Target, a FeoA-like domain protein of ferrous iron transport from Bacillota: MFGRRSRWRRGWGGGRRAARAGGARTVADLAPAEKAAVLGLAPAAPRDLNKLMALGVLPGAPLTLLQRSPSLVVQVGETVLALDEKIARTILVGPSLEG

Starting minibinder, 72 residues: SRRERRVERAFRRFLRAWRENVRDRTGVSDEEFADAMEILYELALNADEDSLEAFLAYLAAGVDRMRRRARQ

The predicted pose of the binder on its target:
């Protein structure tokens, strides 16, 4: 399945394991106050990707979910952003940094 | 296919830049990062052309940013 079509993964650890959480999480999956590192952005409209990149949504940046309602608000570095859920689903994040 | 080759090349550069410049600051293992990237790889293979072009540009910019930040 995955991995069989991806030559780029050679040397990156073992093959796929049973997913811990069924794959990568996005900003839309974070709990309030949860902090995680940005892993990358999913393909999306150029305007959206360019804006997120300019605002510091880059690989390795720490991101915290500040609130979910009435809108998703995150902090990335020192920048605070309001996101709609569609955009939040394009931002992949790593495991929770708060343990 | 040509799309697959193009995306694969971009991913190799992106993953390498992450490993060399950023990984140790995040605590994310190579396997965890690669698992996330496989999801993005599949999405990129199925994206419309404009979204794919923007995504490839993002990967390239990410490589540059990760490398530049490490030198600070």
């Amino acid at each position: 399945m995955f991995g069989r079509r991806s030559r780029w993964r050679r040397g990156w650890g073992g093959g796929r394991r049973a997913a811990r959480a069924g794959g990568a999480r996005t900003v839309a999956d974070l709990a309030p106050a949860e902090k995680a590192a940005v892993l990358g952005l999913a393909p999306a409209a150029p305007r959206d990707l360019n804006k997120l990149m300019a605002l510091g949504v880059l690989p390795g940046a720490p991101l915290t979910l500040l609130q979910r309602s009435p809108s998703l608000v995150v902090q990335v570095g020192e920048t605070v952003l309001a996101l709609d859920e569609k955009i939040a689903r394009t931002i992949l994040v790593g495991p929770s940094l708060e343990g | 296919s040509r799309r697959e080759r193009r995306v694969e090349r971009a991913f190799r550069r992106f993953l390498r830049a992450w490993r060399e410049n950023v990984r140790d600051r995040t605590g994310v293992s190579d396997e965890e990062f690669a698992d996330a990237m496989e999801i993005l790889y599949e999405l990129a293979l199925n994206a419309d052309e404009d979204s794919l072009e923007a995504f490839l540009a993002y990967l390239a910019a990410g490589v540059d940013r990760m490398r530049r930040r490490a030198r600070q």

The binder has three helices. Its first two meet the target's arginine-rich N-terminal region around W8, R9 and W12, and all three reach a largely nonpolar surface that includes target L39, P43, L49 and P59. Every structure and outcome here comes from computer prediction, and nothing is measured in a lab.

## Design 1: R65->H

Problem: Binder R65, in helix 3, rests against target L58. What does histidine do here?

Solution: Predicted binding is stronger, and this becomes the working design. H65 still lies against L58, so the contacts alone do not explain the gain. A compact, mostly neutral ring may suit a leucine neighbor better than a long, charged chain does.

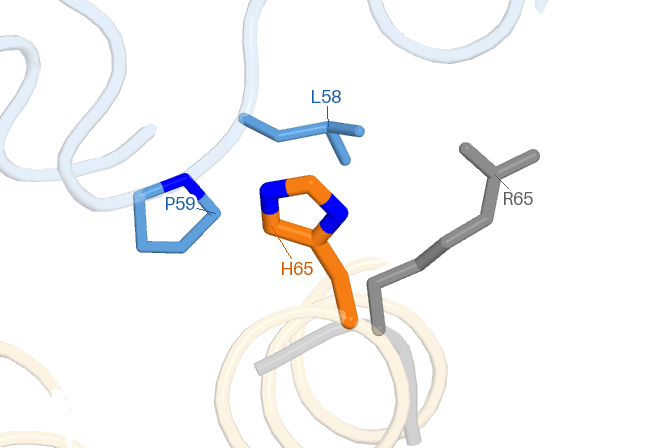
R65->H near target L58 and P59, with the old side chain gray, the new one orange and target residues blue. The close-ups each come from a single predicted structure, whose polar contacts are dashed; a bond that most other predictions lack is treated as absent in the text.

## Design 2: F11->L

Problem: In helix 1, binder F11 packs against target W8. How does leucine compare?

Solution: It outperforms phenylalanine in silico and joins H65 in the working design. L11 has no lasting target contact. Binder R19 also loses its hydrogen bond to the target G11 backbone, while binder A34 and M37 stop packing against target R9 and L39, respectively. These losses leave the improvement unexplained.

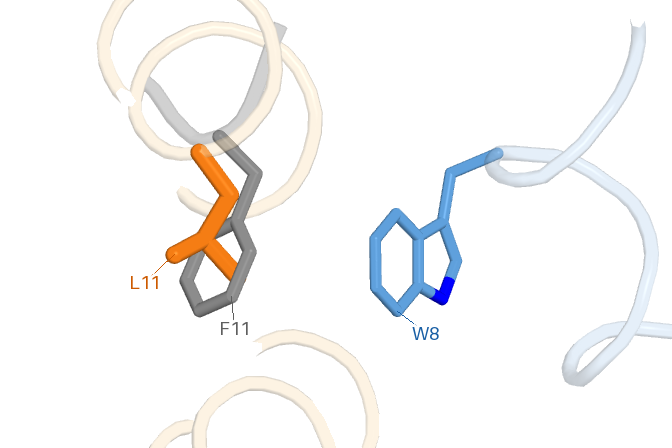
F11->L shown with target W8.

## Design 3: E38->R

Problem: Binder E38, in helix 2, touches target W8 and forms a salt bridge with target R9. What follows from reversing its charge?

Solution: Predicted affinity barely moves, and the working design keeps E38. R38 lies against target W12 instead, while binder L15 leaves W12 and binder D35 loses its own bridge to R9. This region seems able to rearrange at little cost.

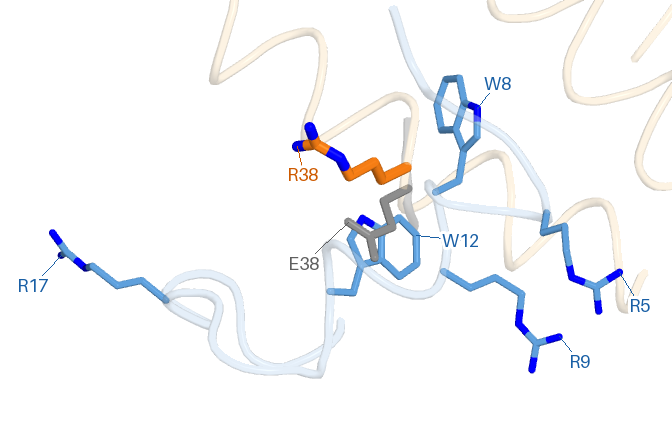
E38->R among target R5, W8, R9, W12 and R17.

## Design 4: E38->A

Problem: What if the same glutamate, with its links to target W8 and R9, is cut back to alanine?

Solution: The edit is computed to be neutral and is not kept. A38 makes no regular target contact, the binder's D35 bridge and M37 contact with W8 disappear, and binder L11 reaches target W12. Together, the two substitutions suggest that the bridges to R9 contribute little.

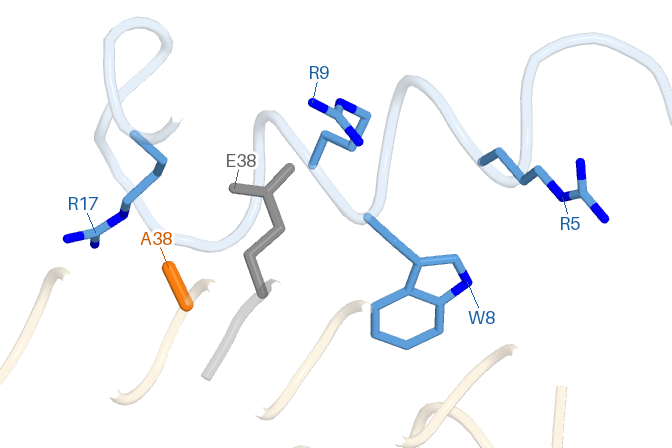
E38->A with target R5, W8, R9 and R17.

## Design 5: F14->I

Problem: Binder F14, in helix 1, sits against target P59. Can isoleucine take its place?

Solution: Predicted affinity falls, so F14 stays. I14 still touches P59, and binder A36, L40 and Y58 even add contacts with target L39, L41 and P59, respectively. Aromatic faces stack well on proline rings, and a smaller, branched side chain probably gives a poorer fit.

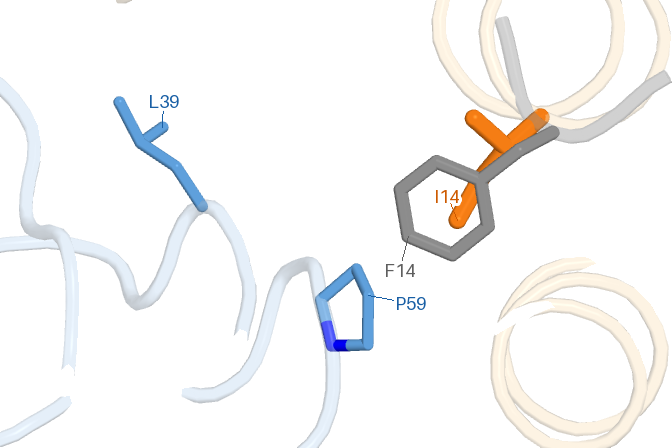
F14->I beside target L39 and P59.

## Design 6: E4->K

Problem: Near the start of helix 1, binder E4 only grazes target R7. Does a positive charge there matter?

Solution: Predicted binding is much the same, and the edit is set aside. K4 has no persistent target contact, and binder I39 slips off target G23. Position 4 is probably too peripheral for its charge to count.

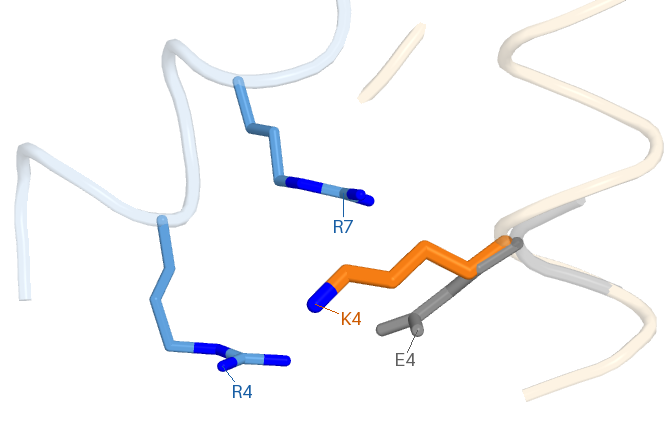
E4->K near target R4 and R7.

## Design 7: Y41->M

Problem: Binder Y41, in helix 2, leans on target W8. What happens with flexible methionine?

Solution: The two perform about equally in silico, and Y41 remains. M41 does not hold on to the target, and binder E38 loses its bridge to target R9. This aromatic pairing with W8 appears dispensable.

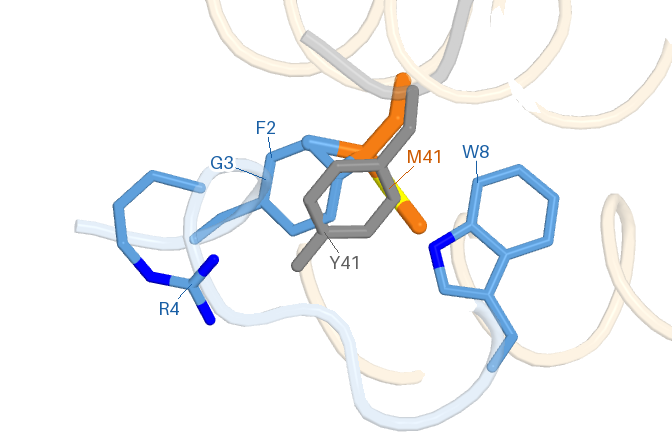
Y41->M with target F2, G3, R4 and W8.

## Design 8: L40->Y

Problem: Binder L40, in helix 2, nestles against target A42 and L92. How does the larger, more polar tyrosine fare?

Solution: Predicted affinity falls sharply, and L40 is retained. Y40 keeps those neighbors and also packs against target G40 and L41, hydrogen bonding to their backbone. However, binder D35, I39 and A54 lose their links to target R9, G23 and L49, respectively. The bulky ring may push the surrounding interface out of place, costing more than the hydrogen bonds return.

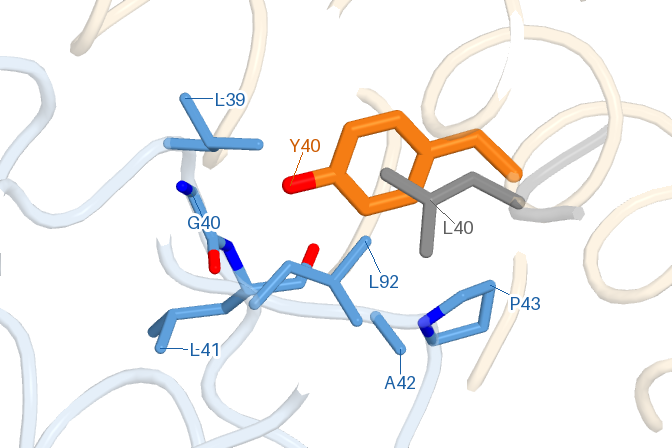
L40->Y beside target L39 through P43 and L92.

## Design 9: R19->I

Problem: Binder R19, in helix 1, lies along target W12. What does shorter, uncharged isoleucine change?

Solution: Predicted affinity holds level, and the working design is unchanged. I19 has no stable contact with the target. Arginine can stack favorably on tryptophan, but this pairing seems to add little.

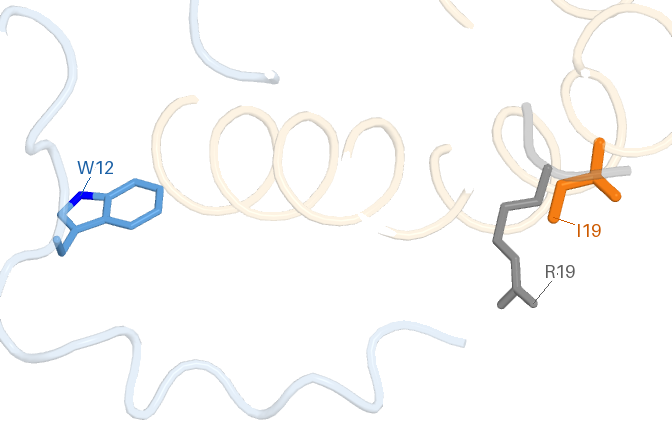
R19->I shown with target W12.

## Design 10: A54->W

Problem: Binder A54, in helix 3, meets target P46 and L49. What is the effect of tryptophan?

Solution: Predicted binding is far weaker, so A54 stays. W54 touches target P46 and N50 but not L49, and binder D50 loses P46. Distant contacts move too, with binder T26 switching from target A37 to G60. A space suited to a methyl group probably cannot take an indole without shifting the binder.

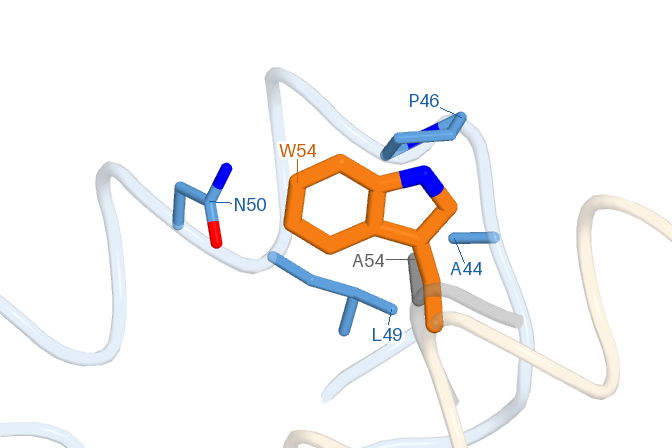
A54->W among target A44, P46, L49 and N50.

## Design 11: E42->N

Problem: Binder E42, in helix 2, just brushes target R5. Does neutral asparagine make a difference?

Solution: The edit is computed to have little effect and is not carried forward. N42 forms no lasting target contact, while binder E38 gains packing against target R9. The attraction to R5 is likely marginal.

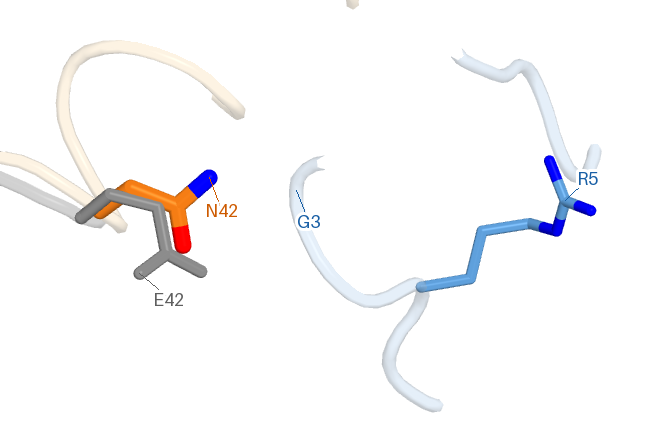
E42->N near target G3 and R5.

## Design 12: L15->I

Problem: Binder L15, in helix 1, touches target W8 and W12. How does its isomer isoleucine do?

Solution: Predicted binding is essentially unchanged, and L15 remains. I15 only skims W8 and no longer reaches W12, and binder D35 loses its bridge to target R9. Close packing here does not seem essential.

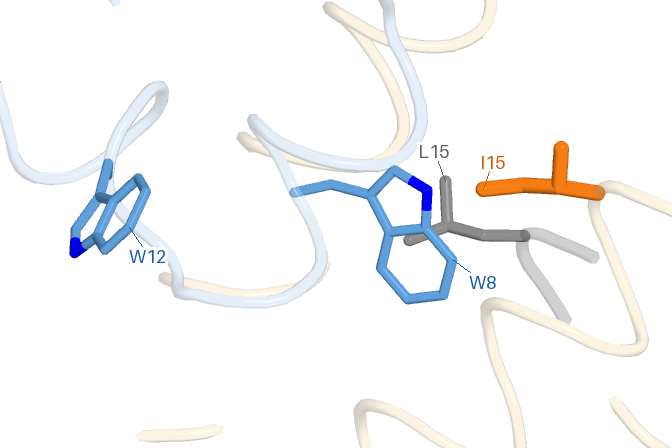
L15->I with target W8 and W12.

## Design 13: E31->D

Problem: Binder E31, in helix 2, makes glancing contact with target R16. What does a shorter acid do?

Solution: It performs on a par in silico and is not adopted. D31 keeps the charge but has no consistent target partner. There was probably little interaction to lose.

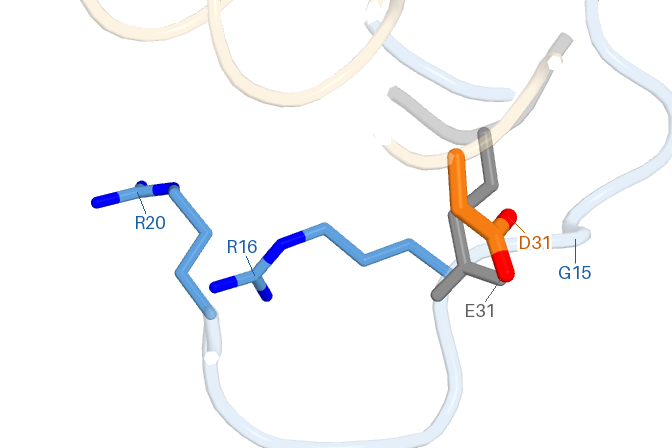
E31->D near target G15, R16 and R20.

## Design 14: L15->W

Problem: What happens when binder L15, which contacts target W8 and W12, becomes a tryptophan itself?

Solution: Predicted affinity stays about level, so the working design keeps leucine. W15 packs against W12 alone, and the bridge from binder D35 to target R9 is again lost. There seems to be room for bulk here, but no reward for it.

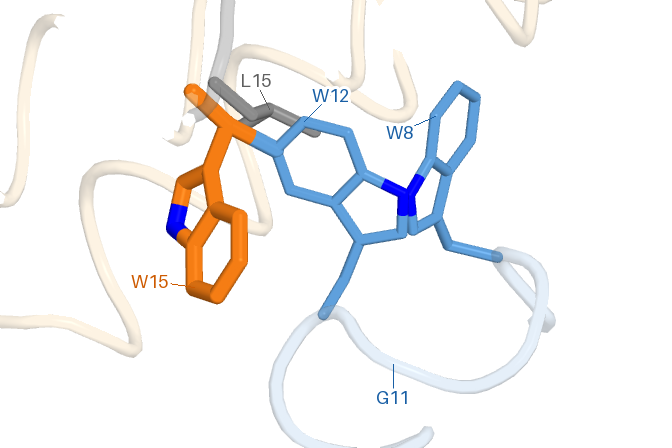
L15->W beside target W8, G11 and W12.

## Design 15: A44->V

Problem: Binder A44, in helix 2, lightly touches target P43. How does the slightly larger valine fare?

Solution: The edit is computed to be unfavorable, and A44 stays. V44 packs against P43, and binder M37 and L40 gain target L39 and L41, respectively. Yet binder A47 and S51 lose P43, and binder E32 loses target P95. Valine may hold its neighbors away from P43, and its branched shape also suits a helix less well.

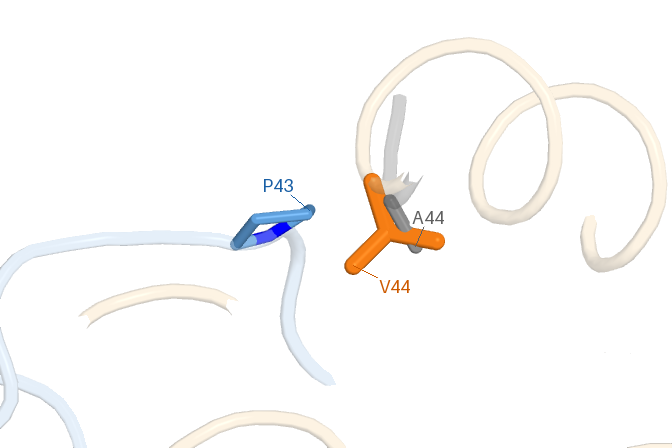
A44->V shown with target P43.

## Design 16: L15->F

Problem: Does phenylalanine alter the role of binder L15 against target W8 and W12?

Solution: Predicted binding is again similar, and the edit is not kept. F15 packs against W8 alone. With isoleucine and tryptophan also neutral, this position appears to accept varied hydrophobic shapes.

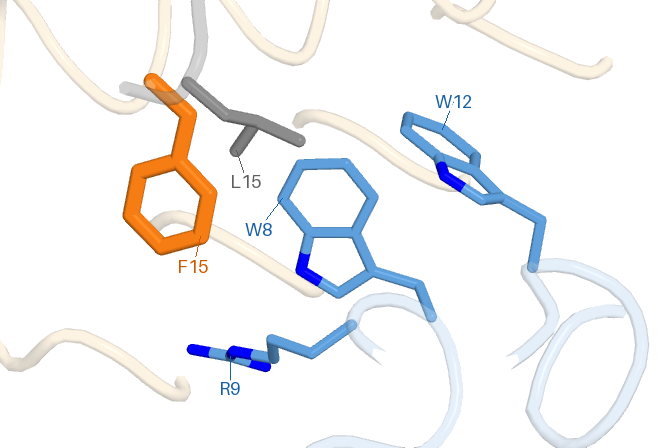
L15->F with target W8, R9 and W12.

## What the target wants

The best design is Design 2, which carries R65->H and F11->L and outperforms the start by a wide margin in silico: SRRERRVERALRRFLRAWRENVRDRTGVSDEEFADAMEILYELALNADEDSLEAFLAYLAAGVDHMRRRARQ

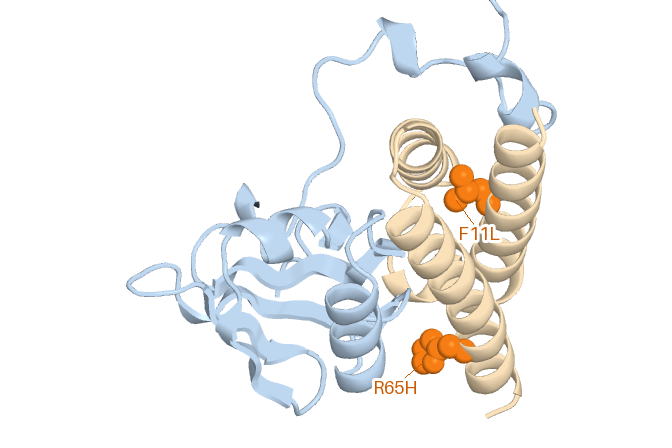
The whole final complex, with the target pale blue, the binder pale orange and the side chains that differ from the start as orange spheres.

The predictions favor a close fit to the target's nonpolar surface. On the binder, that means an aromatic ring at 14 against target P59, a medium aliphatic side chain at 40 against target A42 and L92, and small residues at 44 and 54 beside target P43, P46 and L49. They also favor histidine over arginine at 65 and leucine over phenylalanine at 11. Binder W18, F33 and Y58 cover more of this surface, including target L39, M53 and G60, though no edit tests them.

Binder positions 4, 15, 19, 31, 38, 41 and 42, which face the target's N-terminal region, tolerate every substitution tried, even when a salt bridge or tryptophan contact is lost. The predictions argue most strongly against large aromatics at 40 and 54, and also against valine at 44 and isoleucine at 14, even though each of these brings new contacts.